Biochemist: An arginine near the start of the target chain lies against several of the binder's side chains at once. What are these two proteins?

Structural biologist: The target is a HigB family toxin from a type II toxin-antitoxin system of Duganella, and the binder is a nanobody, numbered sequentially along its chain. All structures and binding effects here are computed, not measured.

Biochemist: The target sequence is: MRLVSLKVLKDFCSRRPDASGSVRQWAQRIDSITPGNFSELRSFFGSVDHISPFTVFNLGGNKFRLIATVHYASGAVFIRWMLTHAEYDKWTRRYLQGKIKK

The starting nanobody is: QVQLQESGGGLVQPGGSLRLSCAASGSLDGDHVEGWYRQPPGKQREWVATIDSSGSTYYADSVKGRFAISRDNAKNTVYLQMNDLKPEDTAVYYCNALDWRGESWGQGTQVTVSS

Co-folded model of the target and the binder:
């Protein structure tokens, strides 16, 4: 699948260099697959959640969360946020409050 | 979201050329990607070409060297130049645009390559 907005990952890795290896591994796997739906996508990753309209990937064990929209018909992954676990907890509270631009 | 309208499809002989246009109702916001997809008769829609917000271009193996994608930012228009057309290029061609607000599809334009 094609990745859109790689700058989000680059900016995160600049402030968290310890994410670089897991980001590279994740990006290589995404680039090599063409899943038709969430069930197929999930089969390539150990832990992936769907929180409409987003797909949430766990990176670096449980240290990081990559939040994207996945567009199966066009084969694109639009990267929206790259977060630490603590930042993700804040993000989920904002999501439930309707404060996340979808 | 932007609205997309394709044009430039038609009937052409093998070896011929066509130029498809995709006019957008407005500008895309931030990082984005625009592309062309096609649906051959009785088959699933397949990727053809994309151009990203930096201007980098990417092509499916089946069209590489024959097709060229480009963008005119002043006109909010993406083009697909199709050369050396073959019968297997017969399809409905759709343009697509994706930014953080979401994904948009055009209604499609028919390309028929036949002797």
């Amino acid at each position: 699948m094609r990745l859109v907005s790689l700058k989000v990952l680059k900016d995160f890795c600049s402030r968290r260099p310890d994410a670089s290896g897991s980001v590279r591994q994740w990006a290589q796997r995404i680039d090599s697959i063409t899943p038709g739906n969430f069930s197929e996508l999930r089969s390539f990753f150990g832990s992936v959640d769907h929180i409409s309209p987003f797909t949430v990937f766990n990176l670096g064990g449980n240290k990081f969360r990559l939040i994207a929209t996945v567009h199966y018909a066009s084969g694109a992954v639009f990267i929206r946020w790259m977060l630490t676990h603590a930042e993700y907890d804040k993000w989920t509270r904002r999501y439930l409050q309707g404060k996340i631009k979808k | 979201q932007v609205q997309l309208q394709e044009s430039g499809g038609g009937l052409v002989q093998p070896g011929g050329s066509l130029r498809l246009s995709c006019a957008a109702s407005g500008s895309l916001d931030g990082d984005h990607v625009e592309g062309w997809y096609r649906q051959p008769p009785g088959k699933q829609r397949e990727w053809v070409a994309t151009i990203d917000s930096s201007g980098s271009t990417y092509y499916a193996d089946s069209v590489k060297g024959r097709f060229a994608i480009s963008r005119d930012n002043a006109k909010n228009t993406v083009y697909l130049q199709m050369n050396d057309l073959k019968p297997e290029d017969t399809a409905v061609y759709y343009c697509n645009a994706l930014d953080w607000r979401g994904e948009s599809w055009g209604q499609g334009t028919q390309v028929t390559v036949s002797s």

How do they meet?

Structural biologist: That arginine, the target's Arg2, touches the binder's Tyr37, Trp47 and Thr50. CDR1 reaches the target's Val4 and Ser5, while CDR3 covers its His71 and Phe78. Each trial is compared with the baseline, the best design so far.

Biochemist: The first trial is Asp99Val, in CDR3, where the aspartate only grazes the target's Phe78. Is the binder improved?

Structural biologist: It appears not; predicted binding worsens sharply, and no reliable bound arrangement emerges. So faint a contact doesn't explain that. The aspartate may help shape its own loop.

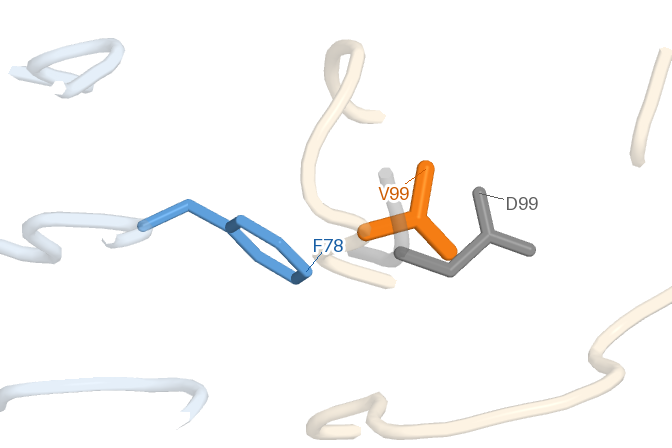
Asp99Val overlaid on the earlier pose near Phe78, with the old side chain gray, the new one orange and target residues blue. Only one of the repeated predictions is pictured each time, with dashes for its possible hydrogen bonds; the text counts only contacts that most of the models share.

Biochemist: In CDR3, Trp100 rests against the target's Phe78, Arg80 and Lys101, while Glu103 touches its His71 and hydrogen-bonds to its Ser74. Is Trp100Leu/Glu103Leu likely to be stickier?

Structural biologist: No, likely far less sticky, with no dependable docking. Leucine offers neither the broad ring nor the hydrogen bond, and either loss could be responsible.

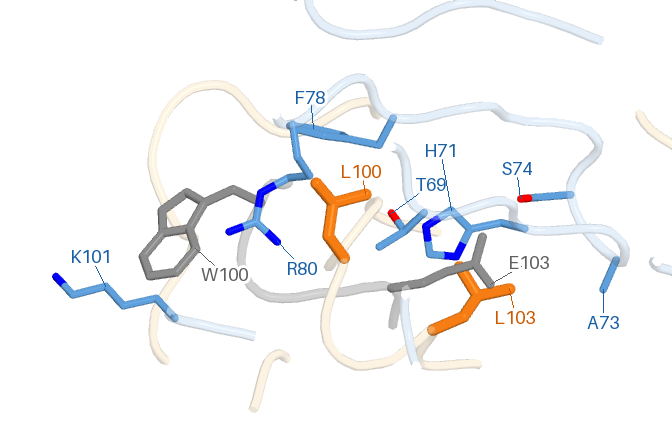
Trp100Leu/Glu103Leu overlaid on the earlier pose, with His71, Ser74, Phe78, Arg80 and Lys101.

Biochemist: Asp31, in CDR1, lies against the target's Ser5 and hydrogen-bonds to it. Would Asp31Val outcompete the baseline?

Structural biologist: No, it is predicted to lose heavily, and its placement becomes uncertain. Valine's side chain cannot hydrogen-bond, so the loop may lose a polar anchor.

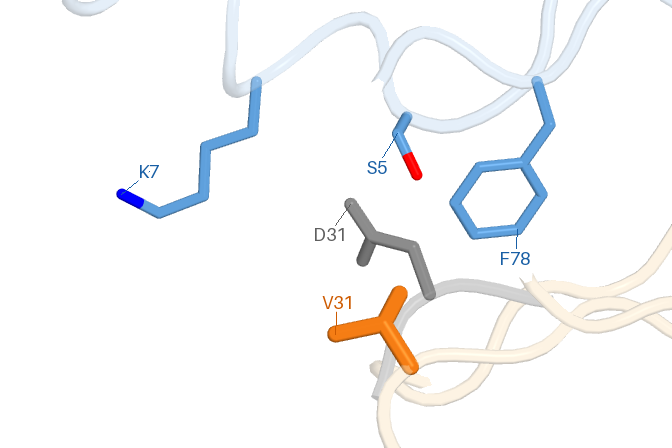
Asp31Val with the target's Ser5, Lys7 and Phe78.

Biochemist: Back to Asp99 and its glancing contact with the target's Phe78. Would swapping the baseline for Asp99Phe improve our hit?

Structural biologist: No, it's a large predicted setback, without a convincing complex. Two phenyl rings can stack, but both hydrophobic replacements fare badly here, suggesting that the aspartate's polarity or structural role matters more.

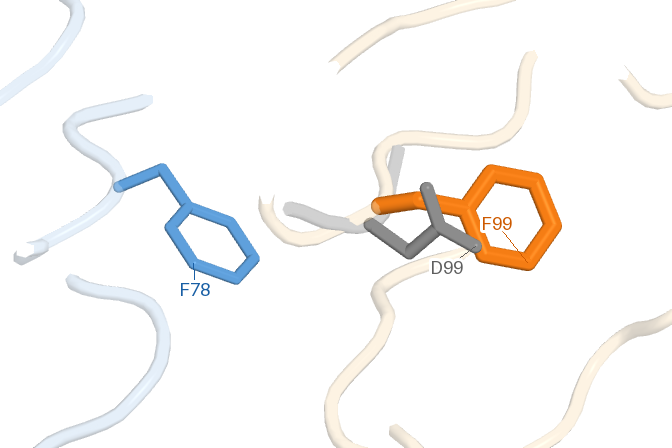
Asp99Phe overlaid on the earlier pose beside Phe78.

Biochemist: Leu98, in CDR3, nestles against the target's His71 and Phe78. Does binding survive Leu98Ile intact?

Structural biologist: No, it weakens greatly in the prediction, and the fit cannot be trusted. Isoleucine is the same size but branches closer to the backbone, so shape probably counts against these two rings.

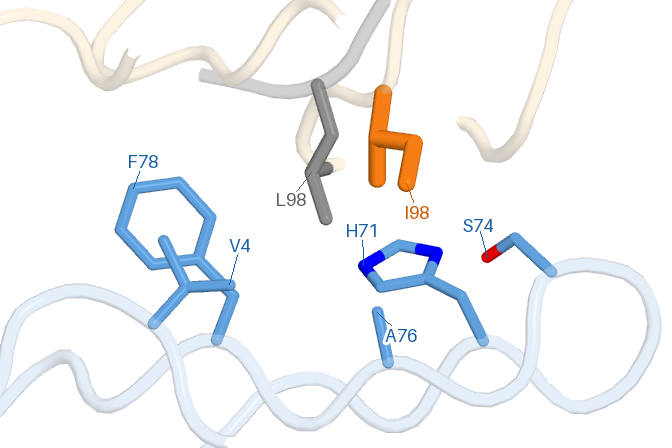
Leu98Ile with the target's Val4, His71 and Phe78.

Biochemist: Asp31Tyr/Leu98Ile alters both the hydrogen-bond partner of the target's Ser5 and the leucine against its His71 and Phe78. Is that an improvement?

Structural biologist: It appears not; modelled binding is far worse, with no clear way of docking. Leu98Ile is damaging alone, so we learn only that tyrosine doesn't rescue it.

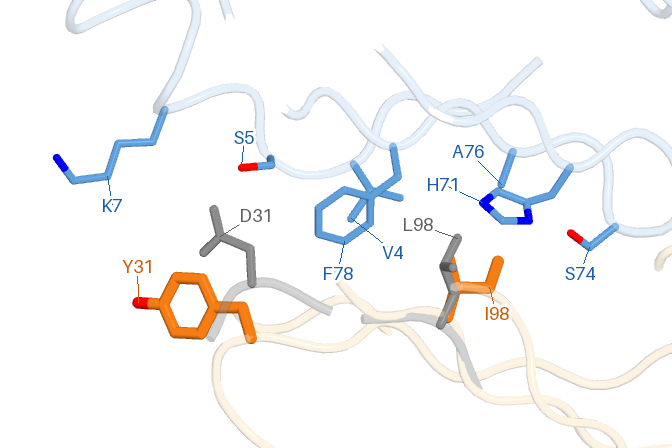
Asp31Tyr/Leu98Ile overlaid on the earlier pose, with Ser5, His71 and Phe78.

Biochemist: Asp31Ser puts a small hydroxyl where the aspartate bonds to the target's Ser5. Is it likely to be stickier?

Structural biologist: No, likely much less sticky, and the complex is poorly defined. Serine can hydrogen-bond, but it may lack the reach or charge needed here.

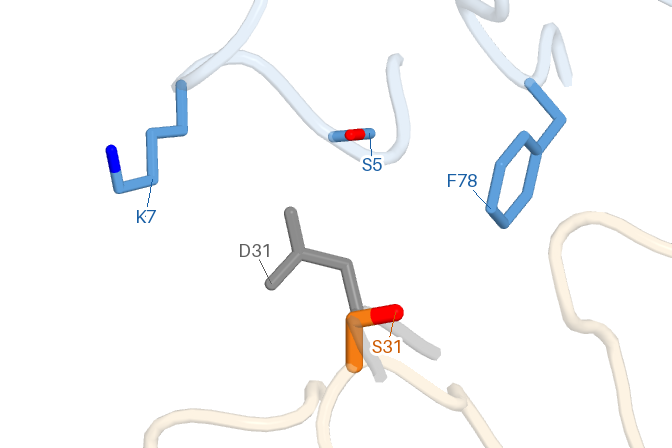
Asp31Ser overlaid on the earlier pose, with Ser5, Lys7 and Phe78.

Biochemist: Would Glu103Tyr outcompete the baseline? It replaces only the glutamate touching the target's His71 and bonding to its Ser74.

Structural biologist: No, plausibly it would lose by a wide margin, with no credible placement. A rigid, neutral ring probably cannot reproduce the flexible carboxylate's hydrogen bond.

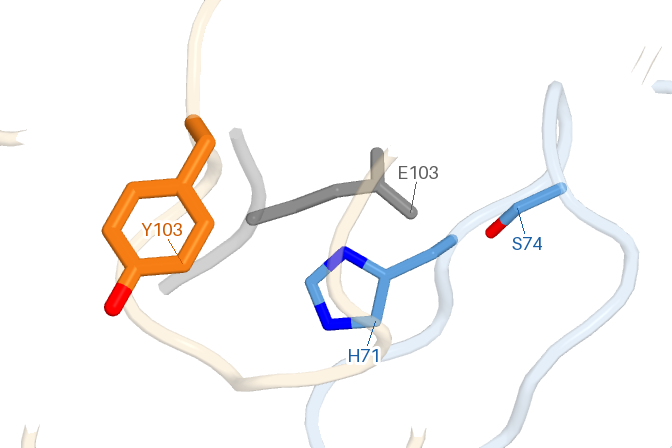
Glu103Tyr overlaid on the earlier pose, with His71 and Ser74.

Biochemist: His32, in CDR1, brushes the target's Val4, and Thr50, in CDR2, leans on its Arg2. Would switching to His32Phe/Thr50Val improve our hit?

Structural biologist: Yes, it's a predicted improvement, and it becomes the baseline. Phe32 still only brushes Val4, and Val50 still leans on Arg2. Valine keeps threonine's shape with a methyl in place of the hydroxyl, which may suit arginine's hydrocarbon stretch, while phenylalanine might steady CDR1. Neither can take the credit alone.

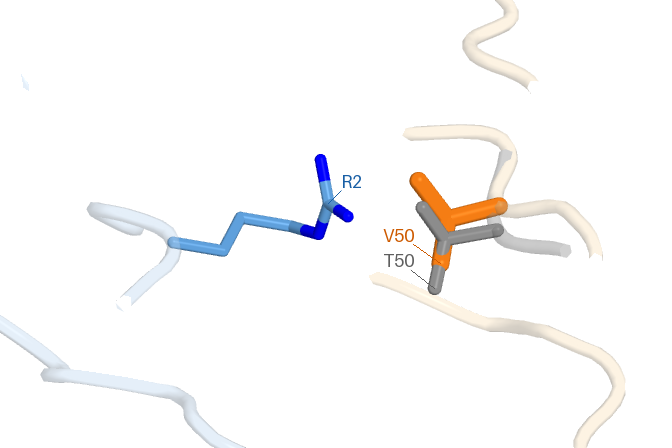
Thr50Val beside the target's Arg2.

Biochemist: On that baseline, Glu103 still meets the target's His71 and Ser74. Does binding survive Glu103Pro intact?

Structural biologist: No, predicted binding falls steeply, leaving no trustworthy arrangement. Like tyrosine, proline removes the carboxylate, and it may also distort the CDR3 backbone.

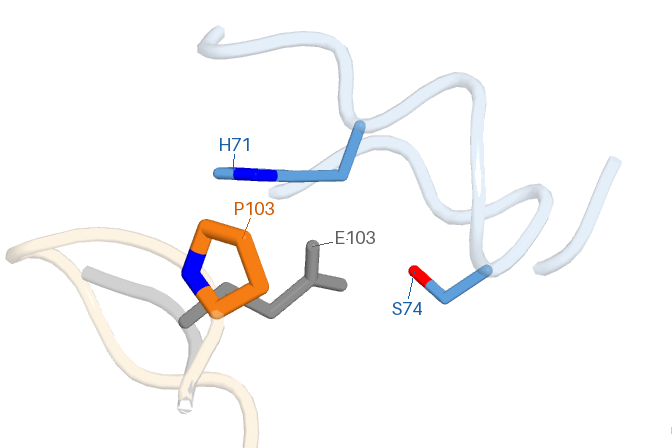
Glu103Pro overlaid on the earlier pose, with His71 and Ser74.

Biochemist: Asp31Asn trades the acid bonded to the target's Ser5 for an amide of similar shape. Is the binder improved?

Structural biologist: It appears not; computed binding is far worse, and the docking is doubtful. With size preserved, that points to the carboxylate itself. The target's Lys7 is nearby and could favor a negative charge, though that is an inference.

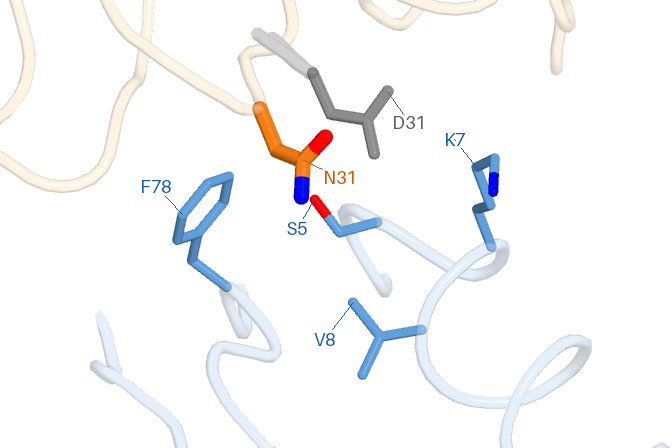
Asp31Asn with the target's Ser5, Lys7, Val8 and Phe78.

Biochemist: The baseline's Phe32 makes only slight contact with the target's Val4. Is Phe32Pro likely to be stickier?

Structural biologist: No, likely far less sticky, with no well-supported complex. The contact seems too small to explain it. Proline may bend CDR1 and displace the binder's neighboring Asp31 and Val33, which engage the target's Ser5 and Val4 respectively.

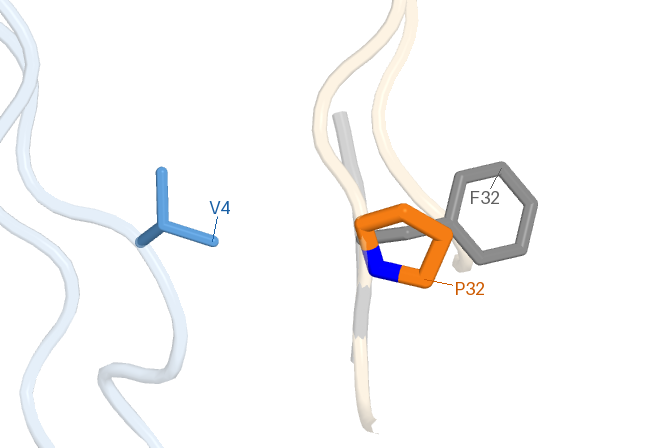
Phe32Pro overlaid on the earlier pose near Val4.

Biochemist: Tyr58, in CDR2, just skims the target's Arg2. Would Tyr58Lys outcompete the baseline?

Structural biologist: Yes, plausibly it would, so it joins Phe32 and Val50 in the new baseline. Lys58 makes no lasting contact with the target, so the contacts don't explain the predicted gain. The effect may be indirect.

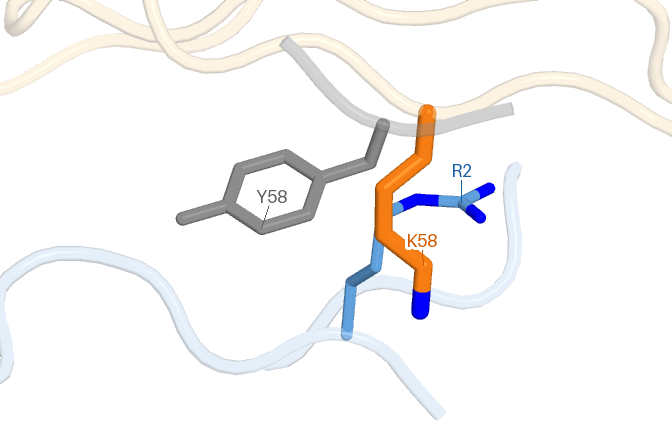
Tyr58Lys near the target's Arg2.

Biochemist: Now Asp31Tyr is the only mutation to that baseline, again replacing the partner of the target's Ser5. Would it improve our hit?

Structural biologist: No, it's a major predicted setback, and the nanobody finds no definite position. Tyrosine adds bulk, but the likelier common thread with valine, serine and asparagine is the missing carboxylate.

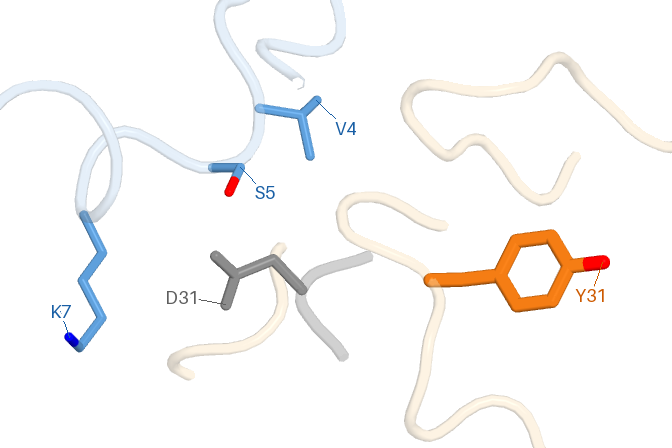
Asp31Tyr overlaid on the earlier pose, with Val4, Ser5 and Lys7.

Biochemist: Trp100Gly/Glu103Pro changes the ring against the target's Phe78, Arg80 and Lys101, and the acid at its His71 and Ser74. Does binding survive intact?

Structural biologist: No, it is expected to weaken drastically, with no reliable fit. Glycine leaves no side chain to cover that surface, but Glu103Pro is already harmful alone, so tryptophan's share stays unknown.

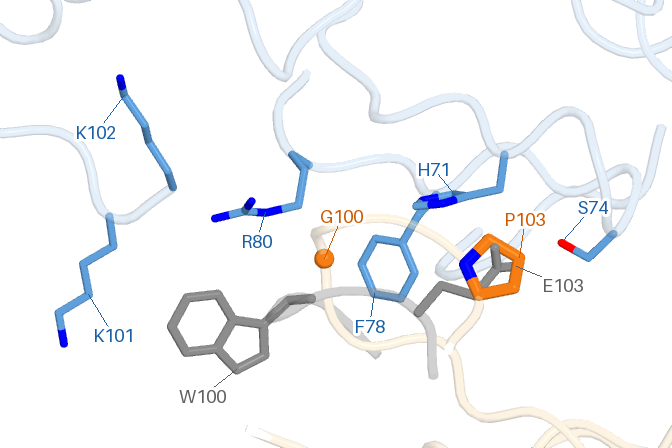
Trp100Gly/Glu103Pro overlaid on the earlier pose, with His71, Ser74, Phe78, Arg80 and Lys101.

Biochemist: Asn96, in CDR3, lightly touches the target's Ser74, the hydrogen-bond partner of Glu103. Is the binder improved by Asn96Gln/Glu103Phe?

Structural biologist: It appears not; predicted binding is much poorer, and the arrangement is unresolved. That fits the other losses of Glu103, though the longer glutamine could contribute too.

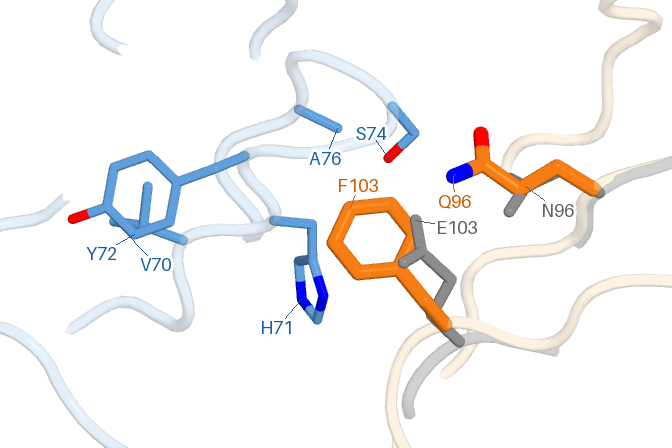
Asn96Gln/Glu103Phe overlaid on the earlier pose, with His71, Tyr72 and Ser74.

Biochemist: The baseline's Val50 sits against the target's Arg2. Is Val50Tyr likely to be stickier?

Structural biologist: No, likely less sticky, though the drop is not drastic. Tyr50 still lies against Arg2. Aromatic rings often pair well with arginine, but the binder's Tyr37 and Trp47 are already there, and another may crowd them. Valine stays.

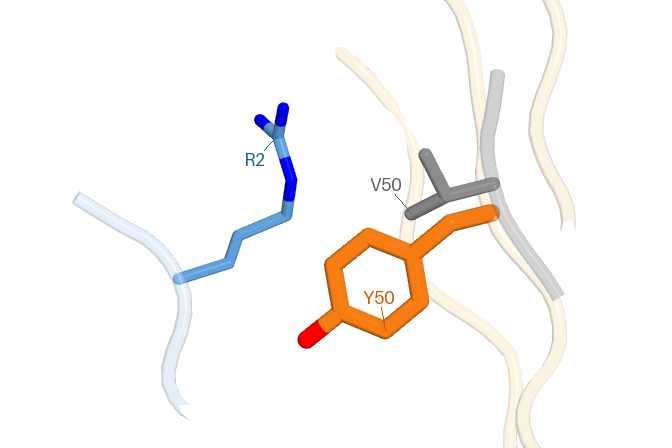
Val50Tyr beside the target's Arg2.

Biochemist: Which design comes out best overall?

Structural biologist: His32Phe/Thr50Val/Tyr58Lys, which is predicted to bind far better than the start, although its modelled interface is only moderately certain. Its sequence is: QVQLQESGGGLVQPGGSLRLSCAASGSLDGDFVEGWYRQPPGKQREWVAVIDSSGSTKYADSVKGRFAISRDNAKNTVYLQMNDLKPEDTAVYYCNALDWRGESWGQGTQVTVSS

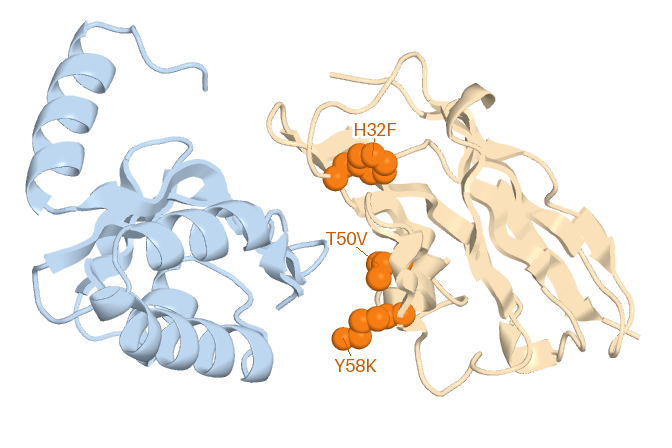
The whole final complex, with the target pale blue, the binder pale orange and side chains that differ from the start as orange spheres.

Biochemist: So what does this target want from a binder?

Structural biologist: The predictions favor keeping two acids, Asp31 for the target's Ser5 and Glu103 for its His71 and Ser74, with Leu98 fitted against its His71 and Phe78. Asp99 also seems needed despite little contact. Trp100 covers the target's Phe78, Arg80 and Lys101, though it is never changed alone.

Around the target's Arg2, they favor compact Val50 alongside Tyr37 and Trp47. Tyr37 hydrogen-bonds to both Arg2 and the backbone of the target's Ser74, Trp105 rests on its Ala73 and Ser74, and Val33 meets its Val4; these contacts, like Trp47's, go untested. At the margins, the predictions prefer Lys58, and Phe32 in combination with Val50.

They argue against neutral replacements for the acids, isoleucine at 98, proline at 32 or 103, and a bulky ring at 50. The predicted gains come from changes that leave the central polar contacts in place.